A tryptophan, the second of two in a row on a helix, was the landmark of this site on the DUF4209 domain-containing protein from Pseudolysobacter antarcticus. The starting binder was a helical miniprotein of 91 residues. All structures and binding outcomes here were computed, and none was measured in an experiment.

Target: MIRDHQMMVALVIEGQMLPAIDILRAEHTFTLQDFVDLAGACPLIPPGREGLVGKGLLAGLNGDFDVALHLLSPQVEHFVRFHLKQSGVLTTRVDAAGIENEIGLSSLMDLPSVDDVLSANLAFEIRAMFCNPHGPNLRNDVAHGLLDDNQANSLPSAYAWWMVFRLVFVSWWNSRRPATPGGSADAAP

Starting binder: MTKEELEKALERAKEDFEKSAEKLKELIKEVKDDDDDDDKEKVKKAARDLKLSLLFIAMLPVFVSDLDDEERELVKEFYKELKEEAKEILK

Predicted complex (target, then binder):
Amino acid sequence: MIRDHQMMVALVIEGQMLPAIDILRAEHTFTLQDFVDLAGACPLIPPGREGLVGKGLLAGLNGDFDVALHLLSPQVEHFVRFHLKQSGVLTTRVDAAGIENEIGLSSLMDLPSVDDVLSANLAFEIRAMFCNPHGPNLRNDVAHGLLDDNQANSLPSAYAWWMVFRLVFVSWWNSRRPATPGGSADAAP
Amino acid sequence: MTKEELEKALERAKEDFEKSAEKLKELIKEVKDDDDDDDKEKVKKAARDLKLSLLFIAMLPVFVSDLDDEERELVKEFYKELKEEAKEILK
């Protein structure tokens, strides 16, 4: 349930991710180009977003989760939209003036094929972090400027960064395997 | 990630690095023999692939929840060895 996920978020971030990142930064020097190259080689990252994703990944690695969240949250919404469109799903609506508009992340995550396109696990994580009115609602909070400095640097921001970080690395690493008959790994991490 | 899963990931990462290194060495030789723009771009891409392989090895400890000091040192020494090899190839 949502409370169980929030407890898991705290355990993962404070018990595993933050200590590991501290050691990693003490032992290595990473550049922006490292993560721009990673994003560009990752088949799940839509074309033209390599710089935005790379900057967000580096920011979180440096502990700047406020910057990472504000760069990555719009890219999560774009990632969802892009892969739904690639699967033939309509992601727009016509308003009363006859204008076709892109729908927002919460509406995208309600579309019937989303779990198949993204996988159930990724769809759950996105809903739990970005679209949950009873917990973190990061997409809405970012879009409407509802996060102060402390909230933007809190555990939900760090976990959102960690979710994207894992997605990009795992997807890139899996793409170095021989192709499988199922052929859908680009849509479901 | 378990110890067994980490060992398998390191072995696969070593194989991936070695394949990327051999590919890069071959392409560098071709540029010396035939210096055109397509060959230079292939070298750049292969160099990026080698660097990404090395980056993944550096990041592996982040994904393991129960990494002891011996395992951490093993990954660190493995990374150092491959980083020196990458430097020689990219020189």

That tryptophan, the target's Trp173, lay beside its Phe169, Trp172 and Arg176. The binder's second helix ran across this nonpolar surface, flanked by its first and third. Each design was compared with the parent, the best sequence up to that point.

## Design 1: positions 43, 56 and 58

Alanine in place of Val43, methionine in place of Phe56 and glutamine in place of Ala58 probably left the binder holding the target less tightly. Position 43 made no steady contact either way. Met56 kept the target's Trp172 and Trp173 and added Phe169, while Gln58 traded packing on the target's His28 for Leu24 and a hydrogen bond to Glu27. The binder's Met59, however, lost the target's Phe30 and Phe35. No single mutation could be blamed.

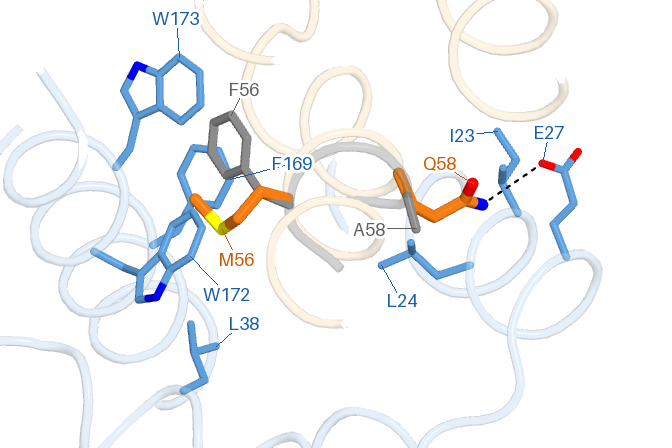
Methionine in place of Phe56 and glutamine in place of Ala58 near the target's Glu27, Phe169 and Trp173, with old side chains gray, new ones orange and target residues blue. These views use one predicted model apiece and draw its polar contacts as dashes; some don't hold up in repeat predictions, and the text doesn't count them.

## Design 2: position 56

With only methionine in place of Phe56, the model looked like neither a better nor a worse binder than the parent. Met56, on the second helix, again covered the target's Phe169, Trp172 and Trp173. A flexible nonpolar chain apparently served as well as a ring, so this mutation alone did not explain design 1.

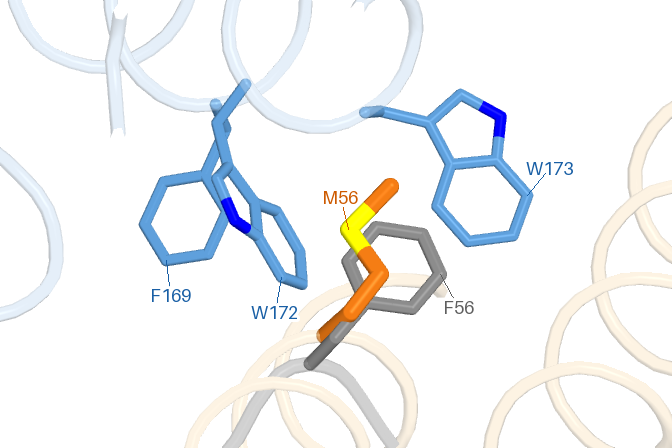
Methionine in place of Phe56, with the target's Phe169, Trp172 and Trp173.

## Design 3: position 16

The design with glutamine in place of Asp16 showed reduced predicted binding. On the binder's first helix, the aspartate had packed against the target's Trp173 and Arg176 and formed a salt bridge with the arginine. Glutamine kept only Trp173, and the binder's Ser20 also lost its hydrogen bond to Arg176. The negative charge likely helped secure this edge of the interface.

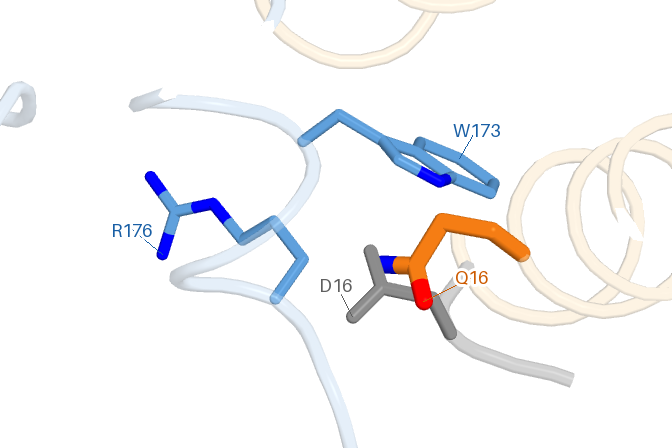
Glutamine in place of Asp16, with the target's Trp173 and Arg176.

## Design 4: position 79

With phenylalanine in place of Tyr79, the binder's computed hold on the target was essentially unchanged. Either ring packed from the third helix against the target's His28, suggesting that the hydroxyl contributed little in this parent.

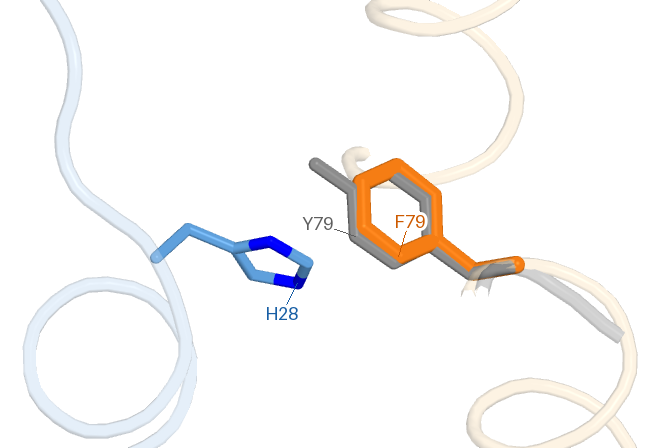
Phenylalanine in place of Tyr79, with the target's His28.

## Design 5: positions 12, 27 and 65

Lysine in place of both Arg12 and Leu27, with glycine in place of Ser65, was about neutral for predicted affinity. Lys12 still packed on the target's Trp173 but lacked the arginine's hydrogen bond to that residue's backbone. It also avoided the target's Arg177, so relief of charge repulsion may have offset the loss. The binder's position 27 stayed off the target, and loop position 65 only grazed it.

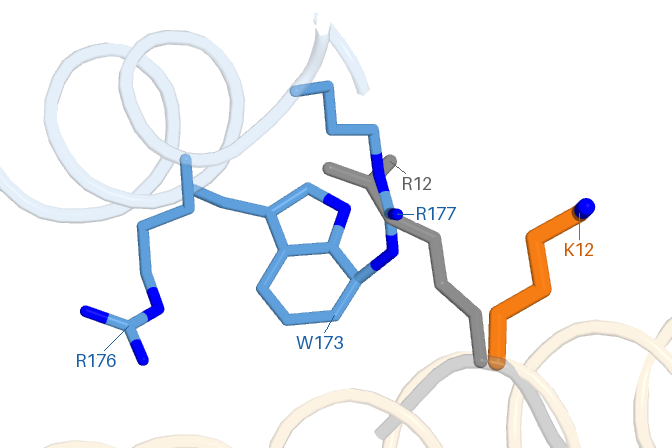
Lysine in place of Arg12, with the target's Trp173, Arg176 and Arg177.

## Design 6: position 49

Tryptophan in place of Asp49 probably made the binder grip less tightly. The aspartate, on the second helix, had only brushed the target's Arg176, whereas the indole packed on both Arg176 and Trp172. But the binder shifted, and its Ala58 and Met59 lost the target's His28 and Phe30, respectively. The bulky ring seemed to buy local contact at the expense of the fit further along.

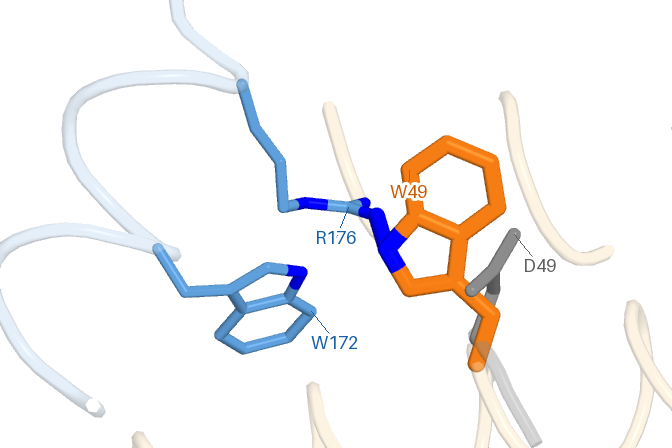
Tryptophan in place of Asp49, with the target's Trp172 and Arg176 and the old binder laid onto the new pose.

## Design 7: positions 48, 58 and 65

The design with phenylalanine in place of Arg48, glutamine in place of Ala58 and tyrosine in place of Ser65 looked like a worse binder than the parent in the model. Gln58 hydrogen-bonded to the target's Glu27 and His28, and Tyr65 to its Trp162 and Arg166. Phe48, though, put an uncharged ring against the target's Asp34 and Asp37, plausibly a poor exchange for arginine. The pose moved and the binder's Met59 lost the target's Phe30 and Phe35, leaving the cause uncertain.

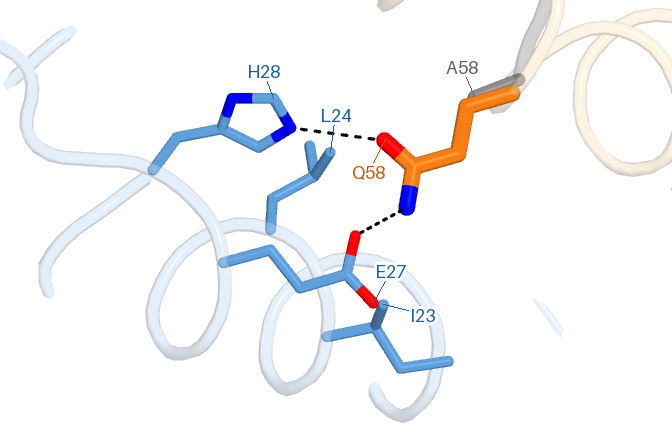
Glutamine in place of Ala58, with the target's Leu24, Glu27 and His28 and the old binder laid onto the new pose.

## Design 8: positions 56, 58 and 62

Leucine in place of Phe56, lysine in place of Ala58 and phenylalanine in place of Val62 showed greatly reduced predicted binding. Leu56 kept its aromatic neighbors, and Lys58 formed a salt bridge with the target's Glu27. Val62 had nestled against the target's Ala20, Ile21 and Trp162, but Phe62 lay on Pro19, Ala20 and Ile23 instead, and the binder shifted. The ring may have been too large for the valine's niche, although it was not tested alone.

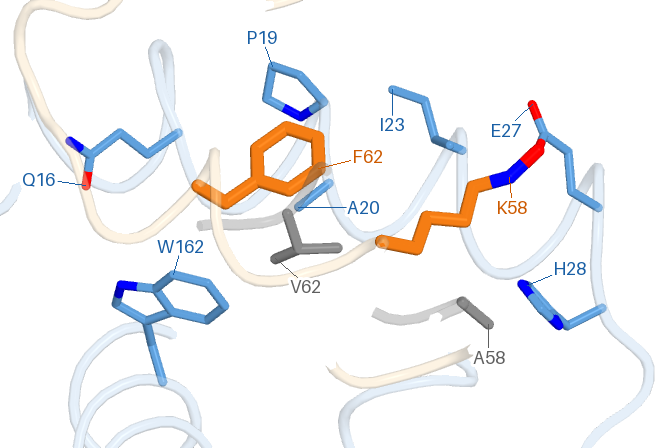
Phenylalanine in place of Val62 and lysine in place of Ala58, with the target's Ala20, Ile23, Glu27 and Trp162.

## Design 9: position 55

With valine in place of Leu55, the binder's predicted hold tightened, and this design became the parent. Leucine, midway along the second helix, had touched the target's Phe30 and Phe169. Valine kept both and added Leu24 and His28, as though the shorter side chain let the helix settle closer. In the shifted pose, the binder's Arg48 gained a salt bridge to the target's Asp37, while its Phe56 left Trp172 and lay on Phe169, Val170 and Trp173.

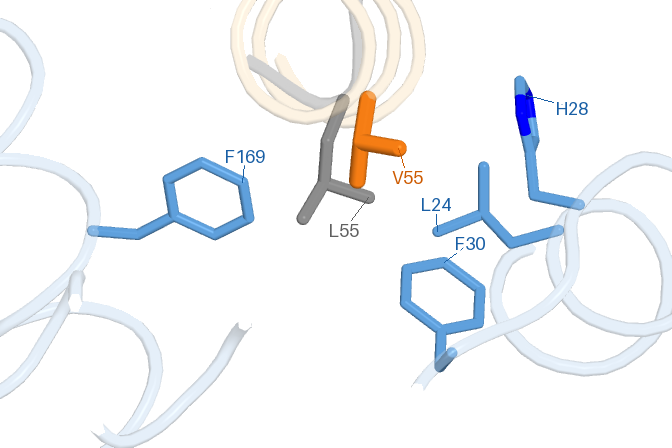
Valine in place of Leu55, with the target's Leu24, His28, Phe30 and Phe169 and the old binder laid onto the new pose.

## Design 10: positions 42, 56 and 59

Alanine in place of Lys42, with leucine in place of both Phe56 and Met59, reduced predicted affinity. Position 42 had no lasting contact, and Leu56 lost the target's Val170. Met59 had reached the target's Ala20, Ile21, Leu24 and Trp162, whereas Leu59 met only Leu24 and Phe165. Branched leucines probably filled this surface less completely, though their effects were not separated.

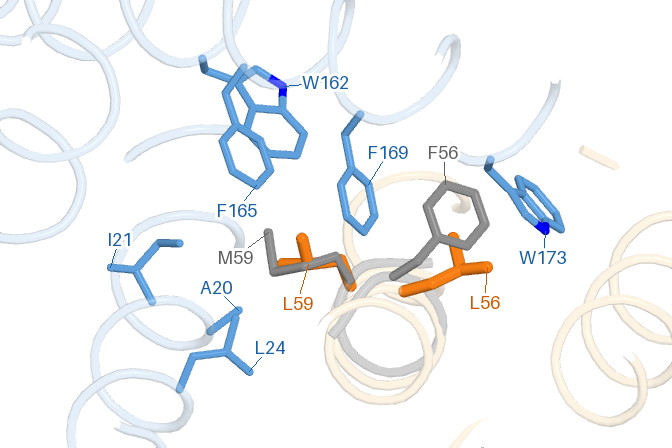
Leucine in place of Met59 and Phe56, with the target's Ile21, Leu24, Trp162, Phe165 and Phe169.

## Design 11: positions 16, 19 and 52

Tyrosine in place of Asp16, with arginine in place of both Lys19 and Leu52, probably left the binder far more weakly attached. No reliable pose emerged, so only the old contacts offered clues. Leu52 had sat among the target's Leu38, Phe169 and Trp172, where burying a charge would be costly. The binder's Asp16 had only skimmed the target in this parent, and its Lys19 had made no steady contact.

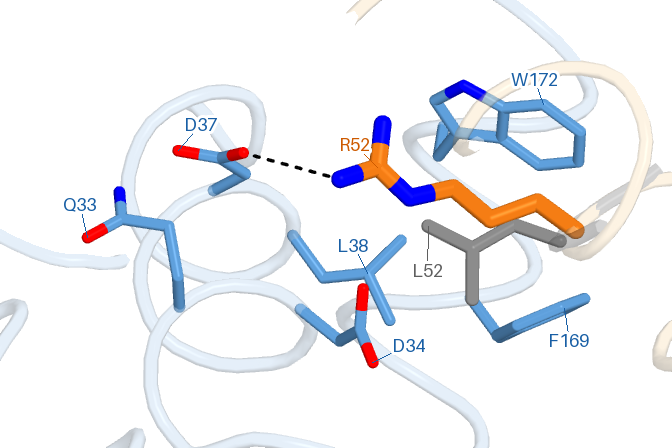
Arginine in place of Leu52, with the target's Asp37, Leu38, Phe169 and Trp172.

## Design 12: positions 45, 51 and 55

The design with arginine in place of Lys45 and glutamate in place of both Lys51 and Val55 looked like a far worse binder in the prediction. Its position on the target could not be settled. Lys51 had formed a salt bridge with the target's Asp34 and a hydrogen bond to its Thr29 backbone, and Val55 had occupied a largely nonpolar pocket. Charge repulsion at 51 or a buried acid at 55 could each have been responsible. Lys45 had only grazed the target's Asp37.

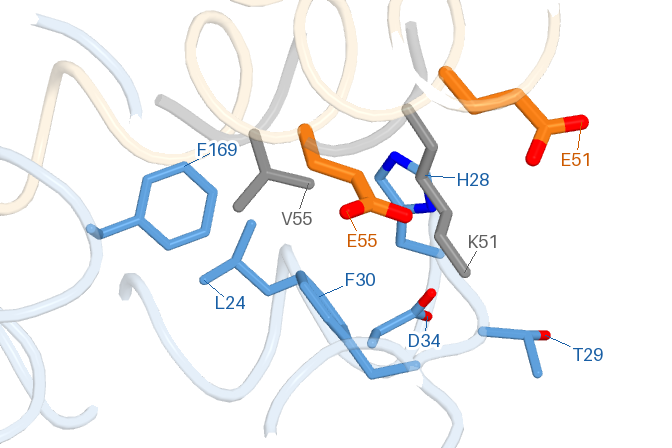
Glutamate in place of Val55 and Lys51, with the target's Leu24, Thr29, Phe30, Asp34 and Phe169.

## Design 13: position 12

Lysine in place of Arg12, this time alone, showed essentially unchanged predicted binding. The arginine had no steady contact in this parent, and lysine merely brushed the target's Arg177, consistent with a peripheral position.

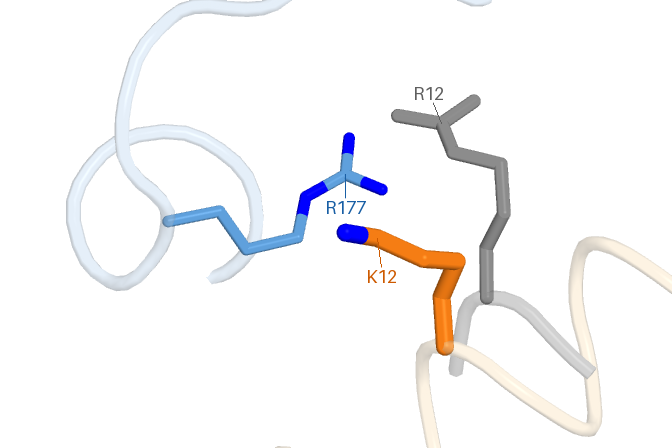
Lysine in place of Arg12, with the target's Arg177.

## Design 14: positions 9, 58 and 64

With threonine in place of Ala9, glutamine in place of Ala58 and leucine in place of Val64, the computed hold tightened, and all three mutations passed into the new parent. Positions 9 and 64 stayed clear of the target. Ala58 had hardly reached the target's Leu24, but Gln58 packed on it and hydrogen-bonded to Glu27 and His28. The binder's Lys45 also gained a salt bridge to the target's Asp37. Gln58 was a plausible contributor, but it was never isolated and had appeared in the weaker designs 1 and 7, with Leu55 and different accompanying mutations.

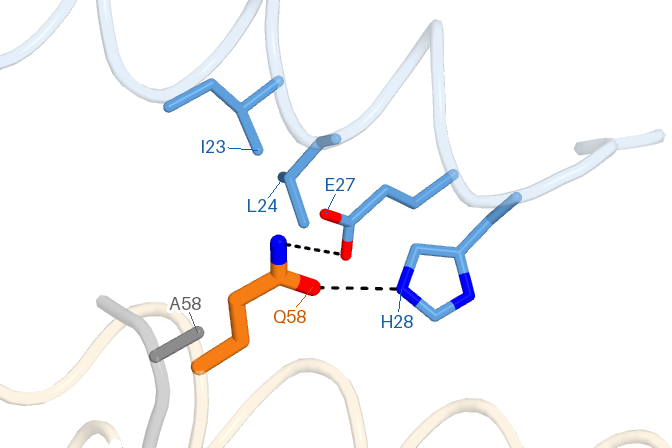
Glutamine in place of Ala58, with the target's Ile23, Leu24, Glu27 and His28.

## Design 15: positions 48, 51 and 56

Isoleucine in place of Arg48, arginine in place of Lys51 and leucine in place of Phe56 sharply reduced predicted affinity. Ile48 could not keep the salt bridge to the target's Asp37. Arg51, despite its positive charge, lost all of the lysine's contacts with the target's Thr29, Phe30 and Asp34, and Leu56 lost Val170. Releasing the acidic patch was a likely cause, though the blame could not be divided.

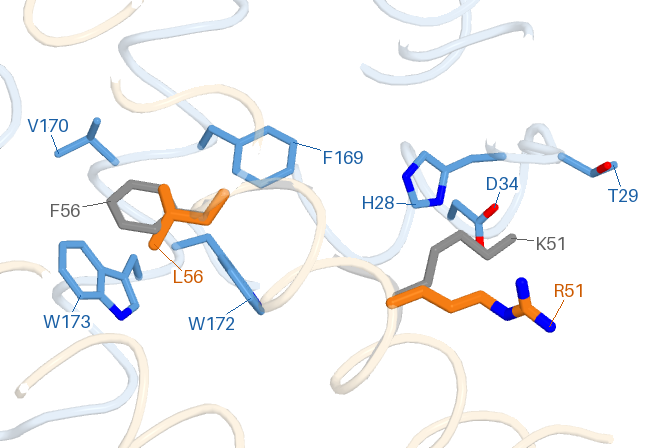
Arginine in place of Lys51 and leucine in place of Phe56, with the target's Thr29, Asp34, Phe169, Val170 and Trp173.

## Design 16: positions 9, 12 and 56

Isoleucine in place of Thr9, lysine in place of Arg12 and methionine in place of Phe56 probably left the binder attached about as tightly. Ile9 made no steady contact, and Lys12 only grazed the target's Arg177, on which the arginine had packed. Met56 kept the target's Phe169 and Trp173 but lost Val170, and the binder's Lys45 lost its salt bridge to Asp37. Neither lost contact appeared essential.

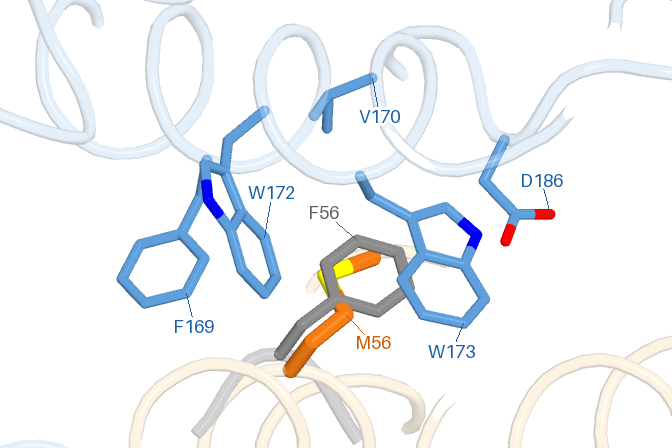
Methionine in place of Phe56, with the target's Phe169, Val170, Trp172 and Trp173.

## Design 17: position 68

The design with serine in place of Asp68 looked no better and no worse than the parent in the model. Neither residue made steady contact from this binder loop, which likely explained why removing the charge mattered little.

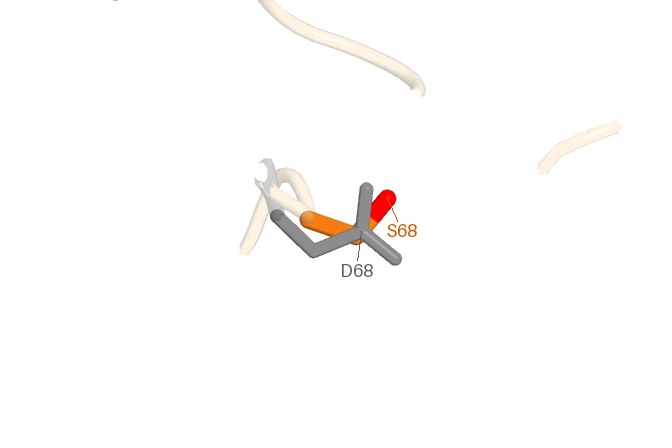
Serine in place of Asp68, with no target residue close enough to be drawn.

## The final binder and its site

Design 14 was the best overall, with a confidently modelled interface and far better predicted binding than the start. It carried valine in place of Leu55, plus threonine in place of Ala9, glutamine in place of Ala58 and leucine in place of Val64.

Final binder: MTKEELEKTLERAKEDFEKSAEKLKELIKEVKDDDDDDDKEKVKKAARDLKLSLVFIQMLPVFLSDLDDEERELVKEFYKELKEEAKEILK

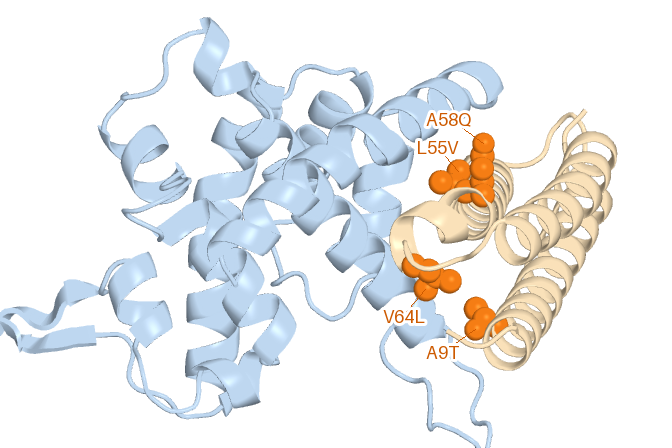
The final complex, with the target pale blue, the binder pale orange and side chains that differ from the start as orange spheres.

The predictions favored a nonpolar stripe along the binder's second helix, at Leu52, Val55, Phe56, Met59, Val62 and Phe63, covering the target from Leu38 and Trp172 across Phe169 to Trp162. Size seemed to matter: valine outdid leucine at 55, the only gain traced to a single mutation, while 56 accepted phenylalanine or methionine.

Around that stripe, the favored pattern was polar. The binder's Arg48 and Lys51 paired with the target's Asp37 and Asp34, its Asp16 and Asp49 with Arg176, and its Gln58 hydrogen-bonded to Glu27 and His28. Binder positions 12, 68 and 79 tolerated the changes tried.

The predictions argued against tryptophan at binder position 49 and glutamine at 16. Less certainly, because these came in combinations, they disfavored charges at 52 or 55, leucine at 56 or 59, a ring at 62, and replacing Arg48 or Lys51.